# Recognition of a DUF5063 protein by a minibinder

The target was a DUF5063 domain-containing protein from Sphingomonadaceae, possibly a single domain of it: MPPPNISAAQRFVDLVTKEKNPSIAMLARRLDELALSYHDTPPGDPDESDERPTHEDRVKYADIGSRFPDLGYYGSADPKGVPGEAIVGDAIDDIMDIANDLKEVLWRFDKFGPNDAHWYFRFLYQMHWGEHLRDLARYLYSRLRVEDEP

The starting design was a 78-residue minibinder: MEIKLKPKLFSLPGDGYYYLVPRYVESLDAPLIIGEVYRLDPKKGPESKKRVYRFESPPTPDPDVVLDKAIEIVEANR

Computed backbone of the complex, before any changes:
């Protein structure tokens, strides 16, 4: 049985790259699964190798955009930043960035085993895909709840 | 007016990790994207981040275009 973070990563990547009819409800579910798995992921320890996968298998923005045509830009802010300073989020970019980070986690799991993959999963959460996940999940919540009239 | 955009992470074979922080800058008649590229050592953690390149790009809705430019600059200078 693969570790929970590896299983959650594989399910997310499969949804956004392979599922024929991905829904934003299922996307939100996969994000919650990833977030929960992070808390259960051991710290790990990086492998000594500096080998990396090639860029040829990276998921592209246009490909994600075609699979989720109803997603778009949204407003965001850095809670630790200057109040009133806007950040523009992009749901398509969020999906792409998370998917590509997780594809490298999955590659590292196969290449170097769970100890390295756990470390990389946690490192990238802190540096990159974690913020994308939290902002995207908030945006999807707003899209999925019952709309109020203005 | 400046609007921060979400950062991008990339790495190159046999090299370290790089962190692209793009921002949209609206000047009088010439809006542009300013990309700042940081290098970081994953073994030292996220606080190892050090800016190594800065570039300008025409505005684009496709973040892959900005990322590809950052990768090109890093490859040309390593």
């Amino acid at each position: 049985m693969p570790p929970p973070n590896i299983s959650a990563a594989q399910r997310f990547v499969d949804l956004v790259t392979k599922e024929k009819n991905p829904s934003i409800a299922m996307l939100a579910r996969r994000l919650d699964e990833l977030a929960l798995s992070y808390h259960d992921t051991p710290p790990g320890d990086p492998d000594e190798s500096d080998e990396r996968p090639t860029h040829e298998d990276r998921v592209k923005y246009a490909d994600i955009g075609s699979r989720f045509p109803d997603l778009g830009y949204y407003g965001s802010a850095d809670p630790k930043g200057v109040p009133g300073e806007a950040i523009v989020g992009d749901a398509i970019d969020d999906i792409m960035d998370i998917a590509n980070d997780l594809k490298e986690v999955l590659w590292r799991f196969d290449k170097f085993g769970p100890n390295d993959a756990h470390w990389y999963f946690r490192f990238l959460y802190q540096m990159h895909w974690g913020e994308h996940l939290r902002d995207l999940a908030r945006y999807l919540y707003s899209r999925l709840r019952v709309e109020d009239e203005p | 007016m400046e609007i921060k955009l979400k950062p991008k992470l990339f790495s190159l074979p046999g090299d370290g990790y790089y962190y692209l922080v793009p921002r949209y800058v609206e000047s009088l008649d010439a809006p542009l994207i300013i990309g700042e590229v940081y290098r970081l050592d994953p073994k030292k953690g996220p606080e190892s981040k050090k800016r190594v390149y800065r570039f300008e790009s025409p505005p684009t809705p496709d973040p892959d275009v900005v990322l590809d430019k950052a990768i090109e600059i890093v490859e040309a200078n390593r």

The site combined acidic and nonpolar surfaces. Binder Lys6 and Lys8 faced the target's Asp93, Asp94, Asp97 and Asp135, while binder Leu9, Tyr19, Leu40 and Pro46 met a helical region bearing Phe123, Leu124 and Met127. Target Arg52, Tyr61 and Val88 offered further contacts. All structures and effects on binding described here came from computational prediction, not from experiment.

## 1. S11Y/L40I

In the starting design, strand residue Ser11 grazed target Arg52 and Glu104, and Leu40 rested against target Phe123 and Met127. The pair of mutations was predicted to be harmless, and the starting design remained the best so far. Tyr11 hydrogen-bonded to target Asp50 and lay against Arg52, whereas Ile40 kept only Met127. Gains and losses may have offset each other.

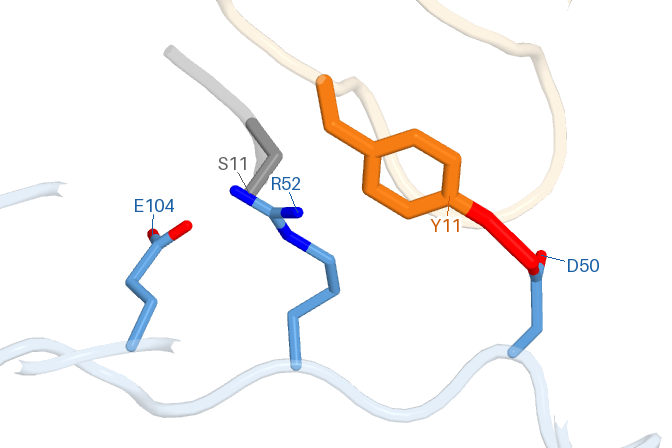
S11Y beside target Asp50, Arg52 and Glu104, with the old side chain in gray, the new one in orange and target residues in blue. Here and below, any dashes link polar atoms that lie close in one sampled model; the discussion ignores those that don't recur across predictions.

## 2. K4R/K8Y

The binder's Lys4 brushed target Ile87 and Val88, while Lys8 formed salt bridges with target Asp93 and Asp97. This mutant was predicted to impair binding and was dropped. It could not be placed reliably on the target. Removing a positive charge from between two carboxylates was a plausible cause, although Arg4 may have contributed.

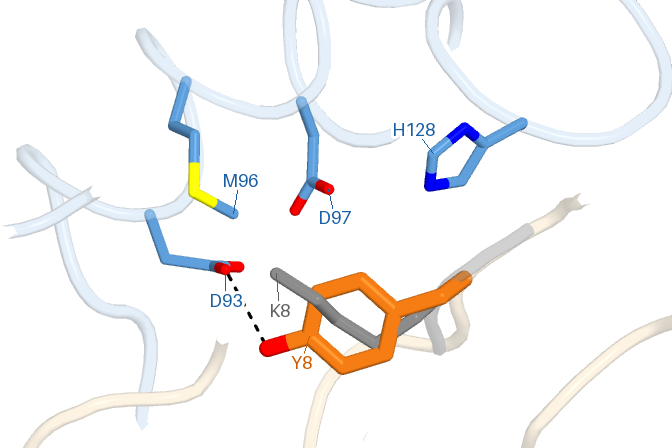
K8Y with target Asp93, Met96, Asp97 and His128.

## 3. P13L/P46K

Both binder prolines lay in loops, Pro13 just reaching target Arg52 and Pro46 touching target Met127. The calculation was indifferent to their replacement, which was not retained. Leu13 met target Asp50 and Glu51, and Lys46 still touched Met127. A leucine probably had little to gain from such acidic neighbors.

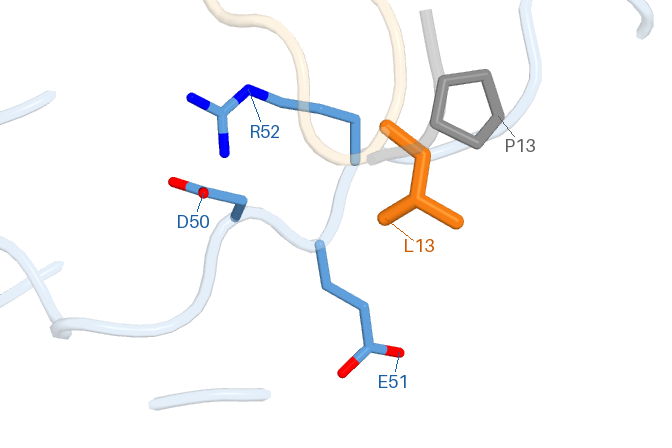
P13L with target Asp50, Glu51 and Arg52.

## 4. L40M

The binder's Leu40, on its fourth strand, contacted target Phe123 and Met127. Methionine was predicted to be tolerated, without displacing the starting design. It touched the same residues, suggesting that one medium-sized nonpolar side chain could stand in for another.

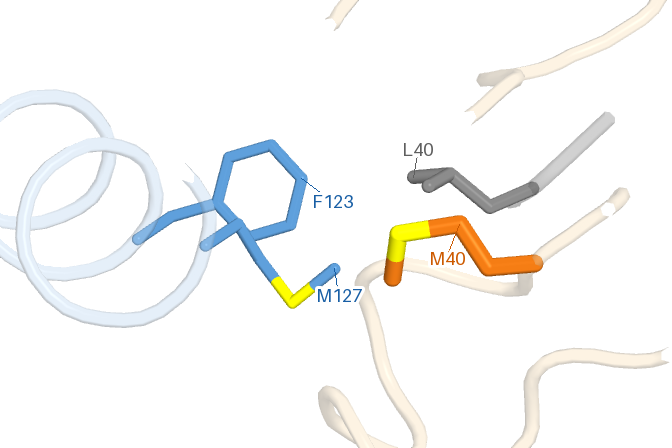
L40M with target Phe123 and Met127.

## 5. K8M/Y19F

Binder Lys8 paired with target Asp93 and Asp97, and Tyr19 lay against target Met127 and hydrogen-bonded to its backbone. The combination was computed to be unfavorable and was discarded. No dependable binding arrangement emerged. Methionine lacks lysine's charge and phenylalanine lacks tyrosine's hydroxyl, so either loss could have been responsible, though this was the second setback involving Lys8.

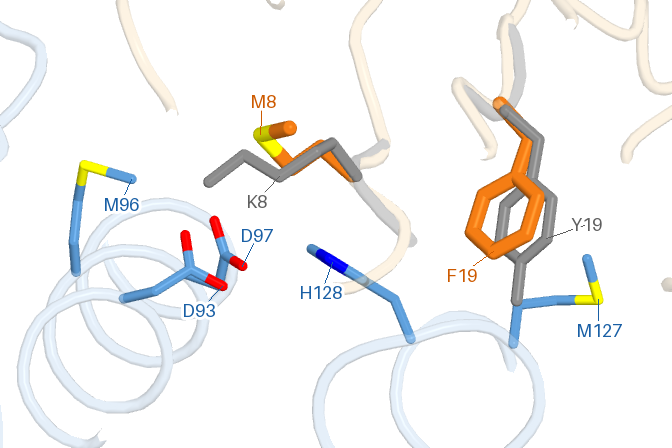
K8M/Y19F laid onto the earlier design's pose, with target Asp93, Met96, Asp97, Met127 and His128.

## 6. P46F

In a binder loop, Pro46 leaned on target Met127. Phenylalanine was predicted to be harmless but was not adopted. The larger ring found no partner beyond Met127, and binder Leu40 lost touch with target Phe123. Extra nonpolar bulk apparently had little to offer here.

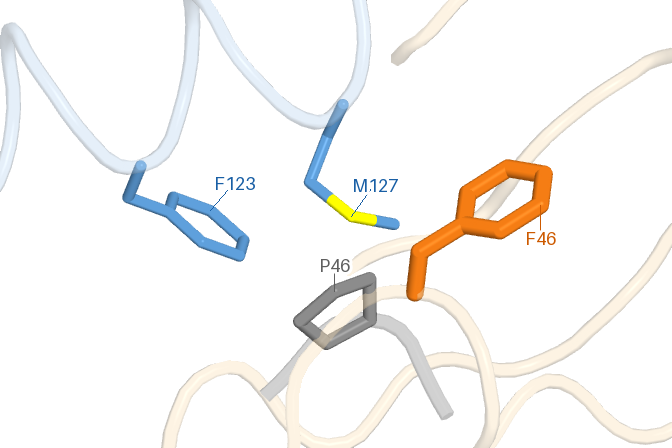
P46F with target Phe123 and Met127.

## 7. K6E/L9I

Binder Lys6 formed salt bridges with target Asp94 and Asp135 and lay against His132, while Leu9 contacted target Leu124 and His128. The mutant was predicted to be tolerated, leaving the best design unchanged.

Ile9 preserved the leucine's contacts. Glu6 gave up the salt bridges and sat near the like charges of target Asp93, Asp94 and Asp97, but it hydrogen-bonded to His132 and the backbone of Asp90. These bonds may have compensated for the charge reversal.

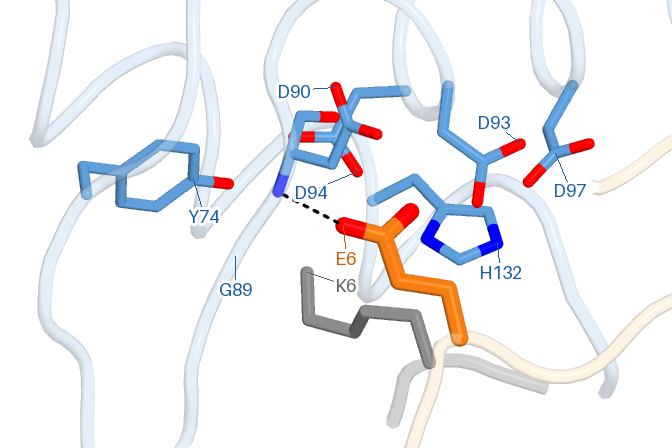
K6E with target Tyr74, Gly89, Asp90, Asp93, Asp94, Asp97 and His132.

## 8. L12N/K43E

The binder's Leu12 skimmed target Arg52, and its loop residue Lys43 had no lasting partner on the target. These mutations were computed to be neutral and were left behind. Neither new side chain engaged the target consistently. Elsewhere, binder Tyr17 exchanged its hydrogen bond to target Arg52 for one to Glu104, and the backbone of binder Leu9 bonded to target His128, with no net predicted benefit.

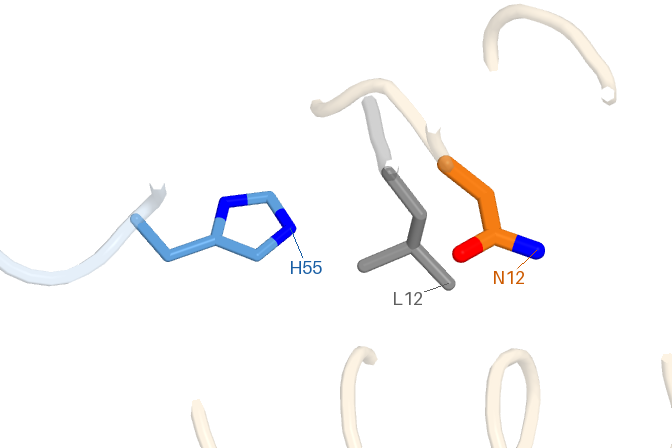
L12N with target His55.

## 9. D64S

Near the start of the binder's helix, Asp64 touched target Tyr61 and hydrogen-bonded to its backbone. Serine was predicted to be harmless, and the starting design stayed in place. Ser64 lost both interactions and only grazed target Met96, implying that they were dispensable in this setting.

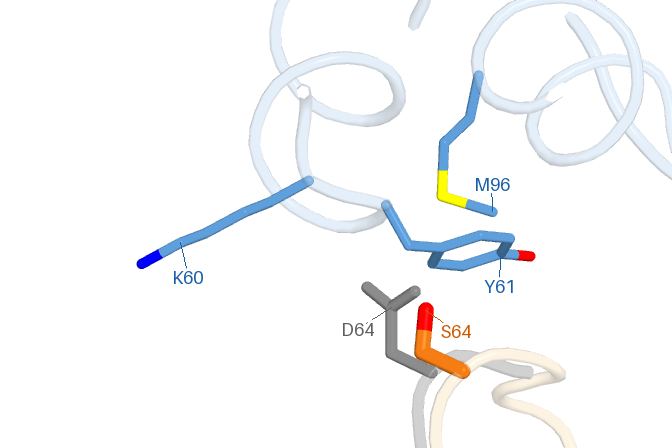
D64S with target Lys60, Tyr61 and Met96.

## 10. P61M

The binder's loop residue Pro61 made glancing contact with target Tyr61 and Tyr73. The calculation neither favored nor disfavored methionine, so it was not kept. Met61 settled against target Tyr73, but binder Tyr17 lost its bond to target Arg52 and binder Leu40 drew away from target Phe123, perhaps cancelling any gain.

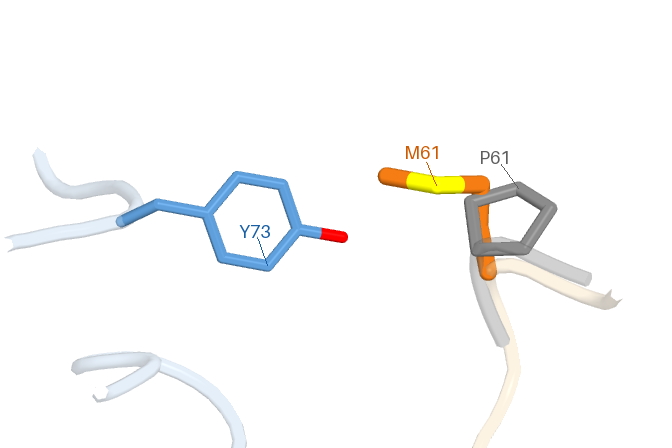
P61M with target Tyr73.

## 11. Y18F/Y19H

On the binder's third strand, Tyr18 made no persistent target contact, while Tyr19 lay against target Met127 and hydrogen-bonded to its backbone. This mutant was predicted to improve binding greatly and became the best design so far.

Phe18 remained out of contact. His19 kept the backbone hydrogen bond but no longer pressed against Met127. Binder Tyr17 gained a hydrogen bond and close contact with target Glu104, and the backbone of binder Leu9 bonded to target His128.

A smaller ring that could still donate a hydrogen bond, unlike the earlier Phe19, may have let the binder seat better. However, Phe18 could have acted through the fold, and the same new bonds had appeared in mutant 8 without benefit, so the contacts did not fully explain the gain.

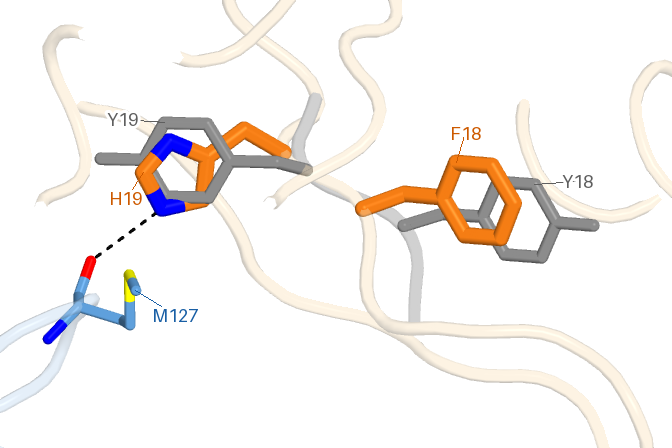
Y18F/Y19H with target Met127.

## 12. G16P

In the Y18F/Y19H design, Gly16 preceded Tyr17 and had no regular contact with the target. Proline was disfavored by the calculation and was rejected. Pro16 only brushed target Arg52. Since proline restricts the backbone and lacks an amide hydrogen, the cost may have been conformational.

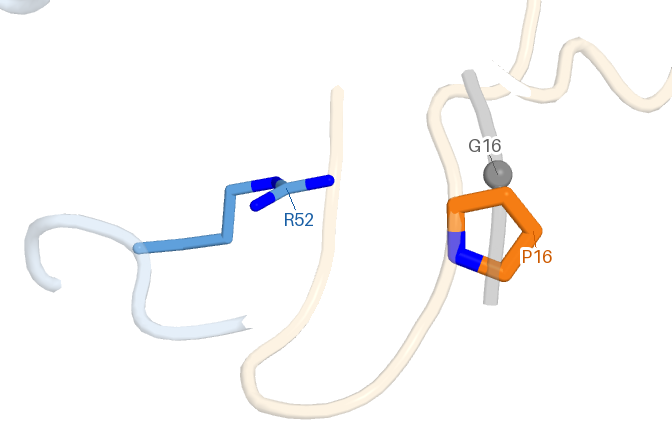
G16P with target Arg52.

## 13. K6T/P13K

Binder Lys6 now hydrogen-bonded to target Tyr74, alongside its salt bridges with Asp94 and Asp135 and its contact with His132. Binder Pro13 lay at the fringe of target Arg52. The mutations were predicted to be highly damaging and were not carried forward.

Thr6 retained only His132, Lys13 touched target Asp50, and binder Tyr17 lost its contact with target Glu104 and its packing against Arg52. Because Glu6 had been tolerated in the starting design, lost charge alone was an incomplete explanation. Threonine may have been too short to make the polar bonds available to lysine or glutamate, or Lys13 may have disturbed the loop leading to Tyr17.

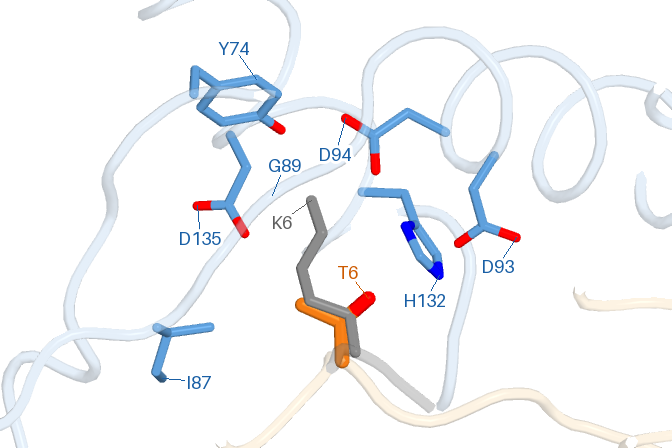
K6T with target Tyr74, Ile87, Gly89, Asp93, Asp94, His132 and Asp135.

## 14. K4N/D68L

Binder Lys4 shared a backbone hydrogen bond with target Val88, and Asp68, in the binder's helix, hydrogen-bonded to target His55. The pair was computed to be strongly unfavorable and was set aside. Asn4 preserved the backbone bond, whereas Leu68 hardly reached His55. Losing that polar partnership was the most visible change, but asparagine's weak preference for strands could also have mattered.

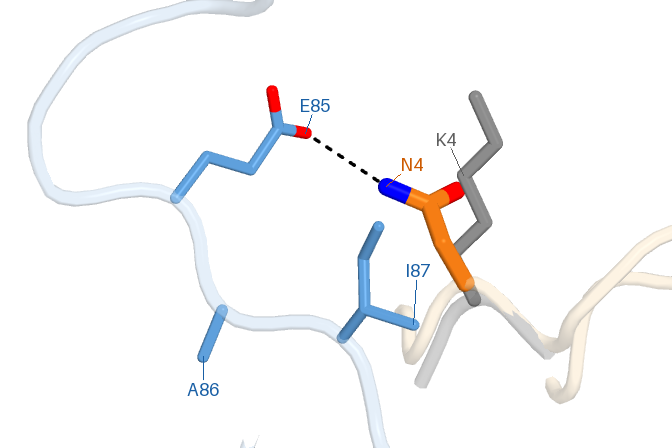
K4N with target Glu85, Ala86 and Ile87.

## 15. K4L/D64F

Binder Lys4 was backbone-bonded to target Val88, while Asp64 bonded to the backbone of target Tyr61 and touched Met96. This mutant was predicted to impair binding severely, and Y18F/Y19H remained the best design so far.

Leu4 kept the backbone bond and added target Ile87, and Phe64 lay against target Arg58 and Met96. Yet binder Leu9 lost its bond to target His128, and binder Tyr17 lost its bond to target Glu104. As serine had been tolerated at position 64, the bulky ring may have shifted the binder. Alternatively, the lysine itself mattered, since every mutant lacking Lys4 had fared worse.

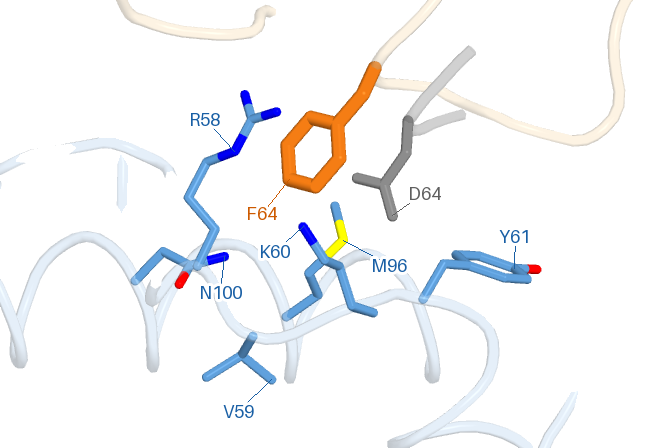
D64F with target Arg58, Val59, Lys60, Tyr61, Met96 and Asn100.

## 16. L5A

The binder's Leu5, in the loop after its first strand, made only slight contact with target Val88. Alanine was predicted to be advantageous, and this mutant became the best design so far. Ala5 itself merely grazed target Ile87 and Val88, but binder Ile3 gained target Ala86 and Ile87, and binder Lys6 gained target Glu131. Trimming the side chain probably allowed its neighbors to approach more closely.

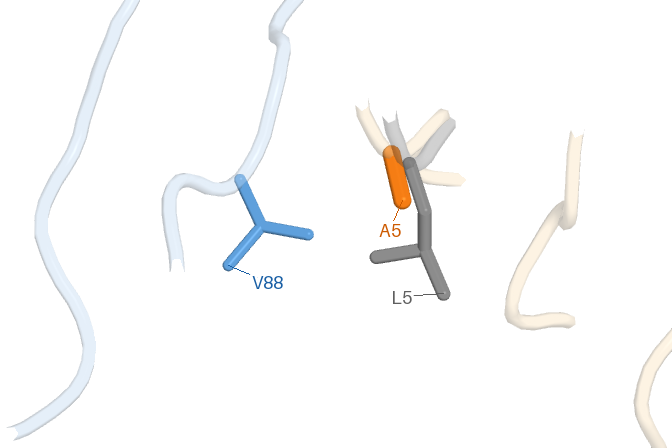
L5A with target Val88.

## 17. G16P

With Ala5 in place, binder Gly16 lightly touched target Arg52. Proline was again computed to be unfavorable and was not kept. Pro16 had no stable target contact, binder Ile3 lost target Ala86, and the salt bridge between binder Glu47 and target Lys80 disappeared. The repeated result was consistent with a need for backbone freedom here.

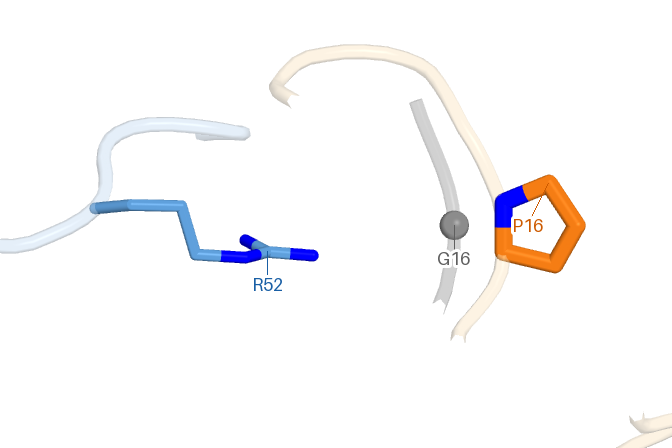
G16P with target Arg52.

## The resulting design

The best design overall carried L5A/Y18F/Y19H. It was predicted to bind far better than the starting design, and its interface was modelled with confidence.

Its sequence was: MEIKAKPKLFSLPGDGYFHLVPRYVESLDAPLIIGEVYRLDPKKGPESKKRVYRFESPPTPDPDVVLDKAIEIVEANR

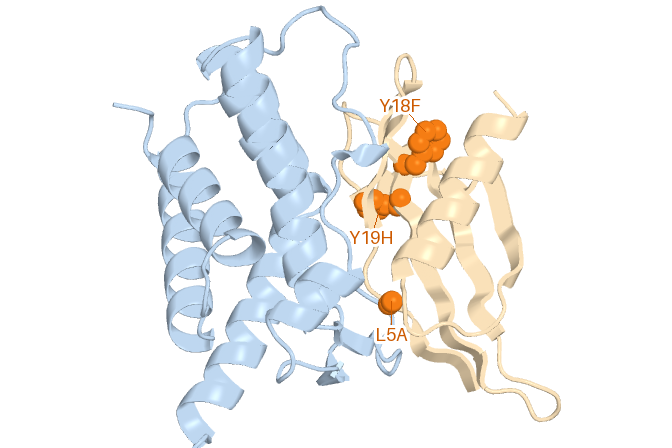
The final complex, with the target in pale blue, the binder in pale orange and the side chains that differ from the start as orange spheres.

## What the predictions favored

The predictions favored a binder that met the target's acidic surface with long polar side chains: Lys8 against Asp93 and Asp97, and Lys6 against Tyr74, Asp94 and Asp135. Beside them, nonpolar Ile3 and the backbone of Lys4 engaged the target strand around Val88, helped by a small alanine at position 5. The backbones of binder Pro7 and Leu9 bonded to target His128.

The preferred design also placed Tyr17 among target Arg52, Glu104, Tyr120, Phe123 and Leu124, and offered a hydrogen-bond donor to the backbone of target Met127. Histidine at binder position 19 filled that role best, though it was tested only together with Phe18. Binder Asp68 supplied a polar partner for target His55, and a medium-sized nonpolar residue sufficed at binder position 40.

The clearest thing to avoid was proline at binder position 16. Replacing Lys4, Lys8 or Asp68, or introducing Thr6, Lys13, Phe19 or Phe64, was disfavored only in paired mutations, so individual blame remained uncertain. Larger side chains that added contacts at binder positions 11, 13 and 61 brought no predicted gain.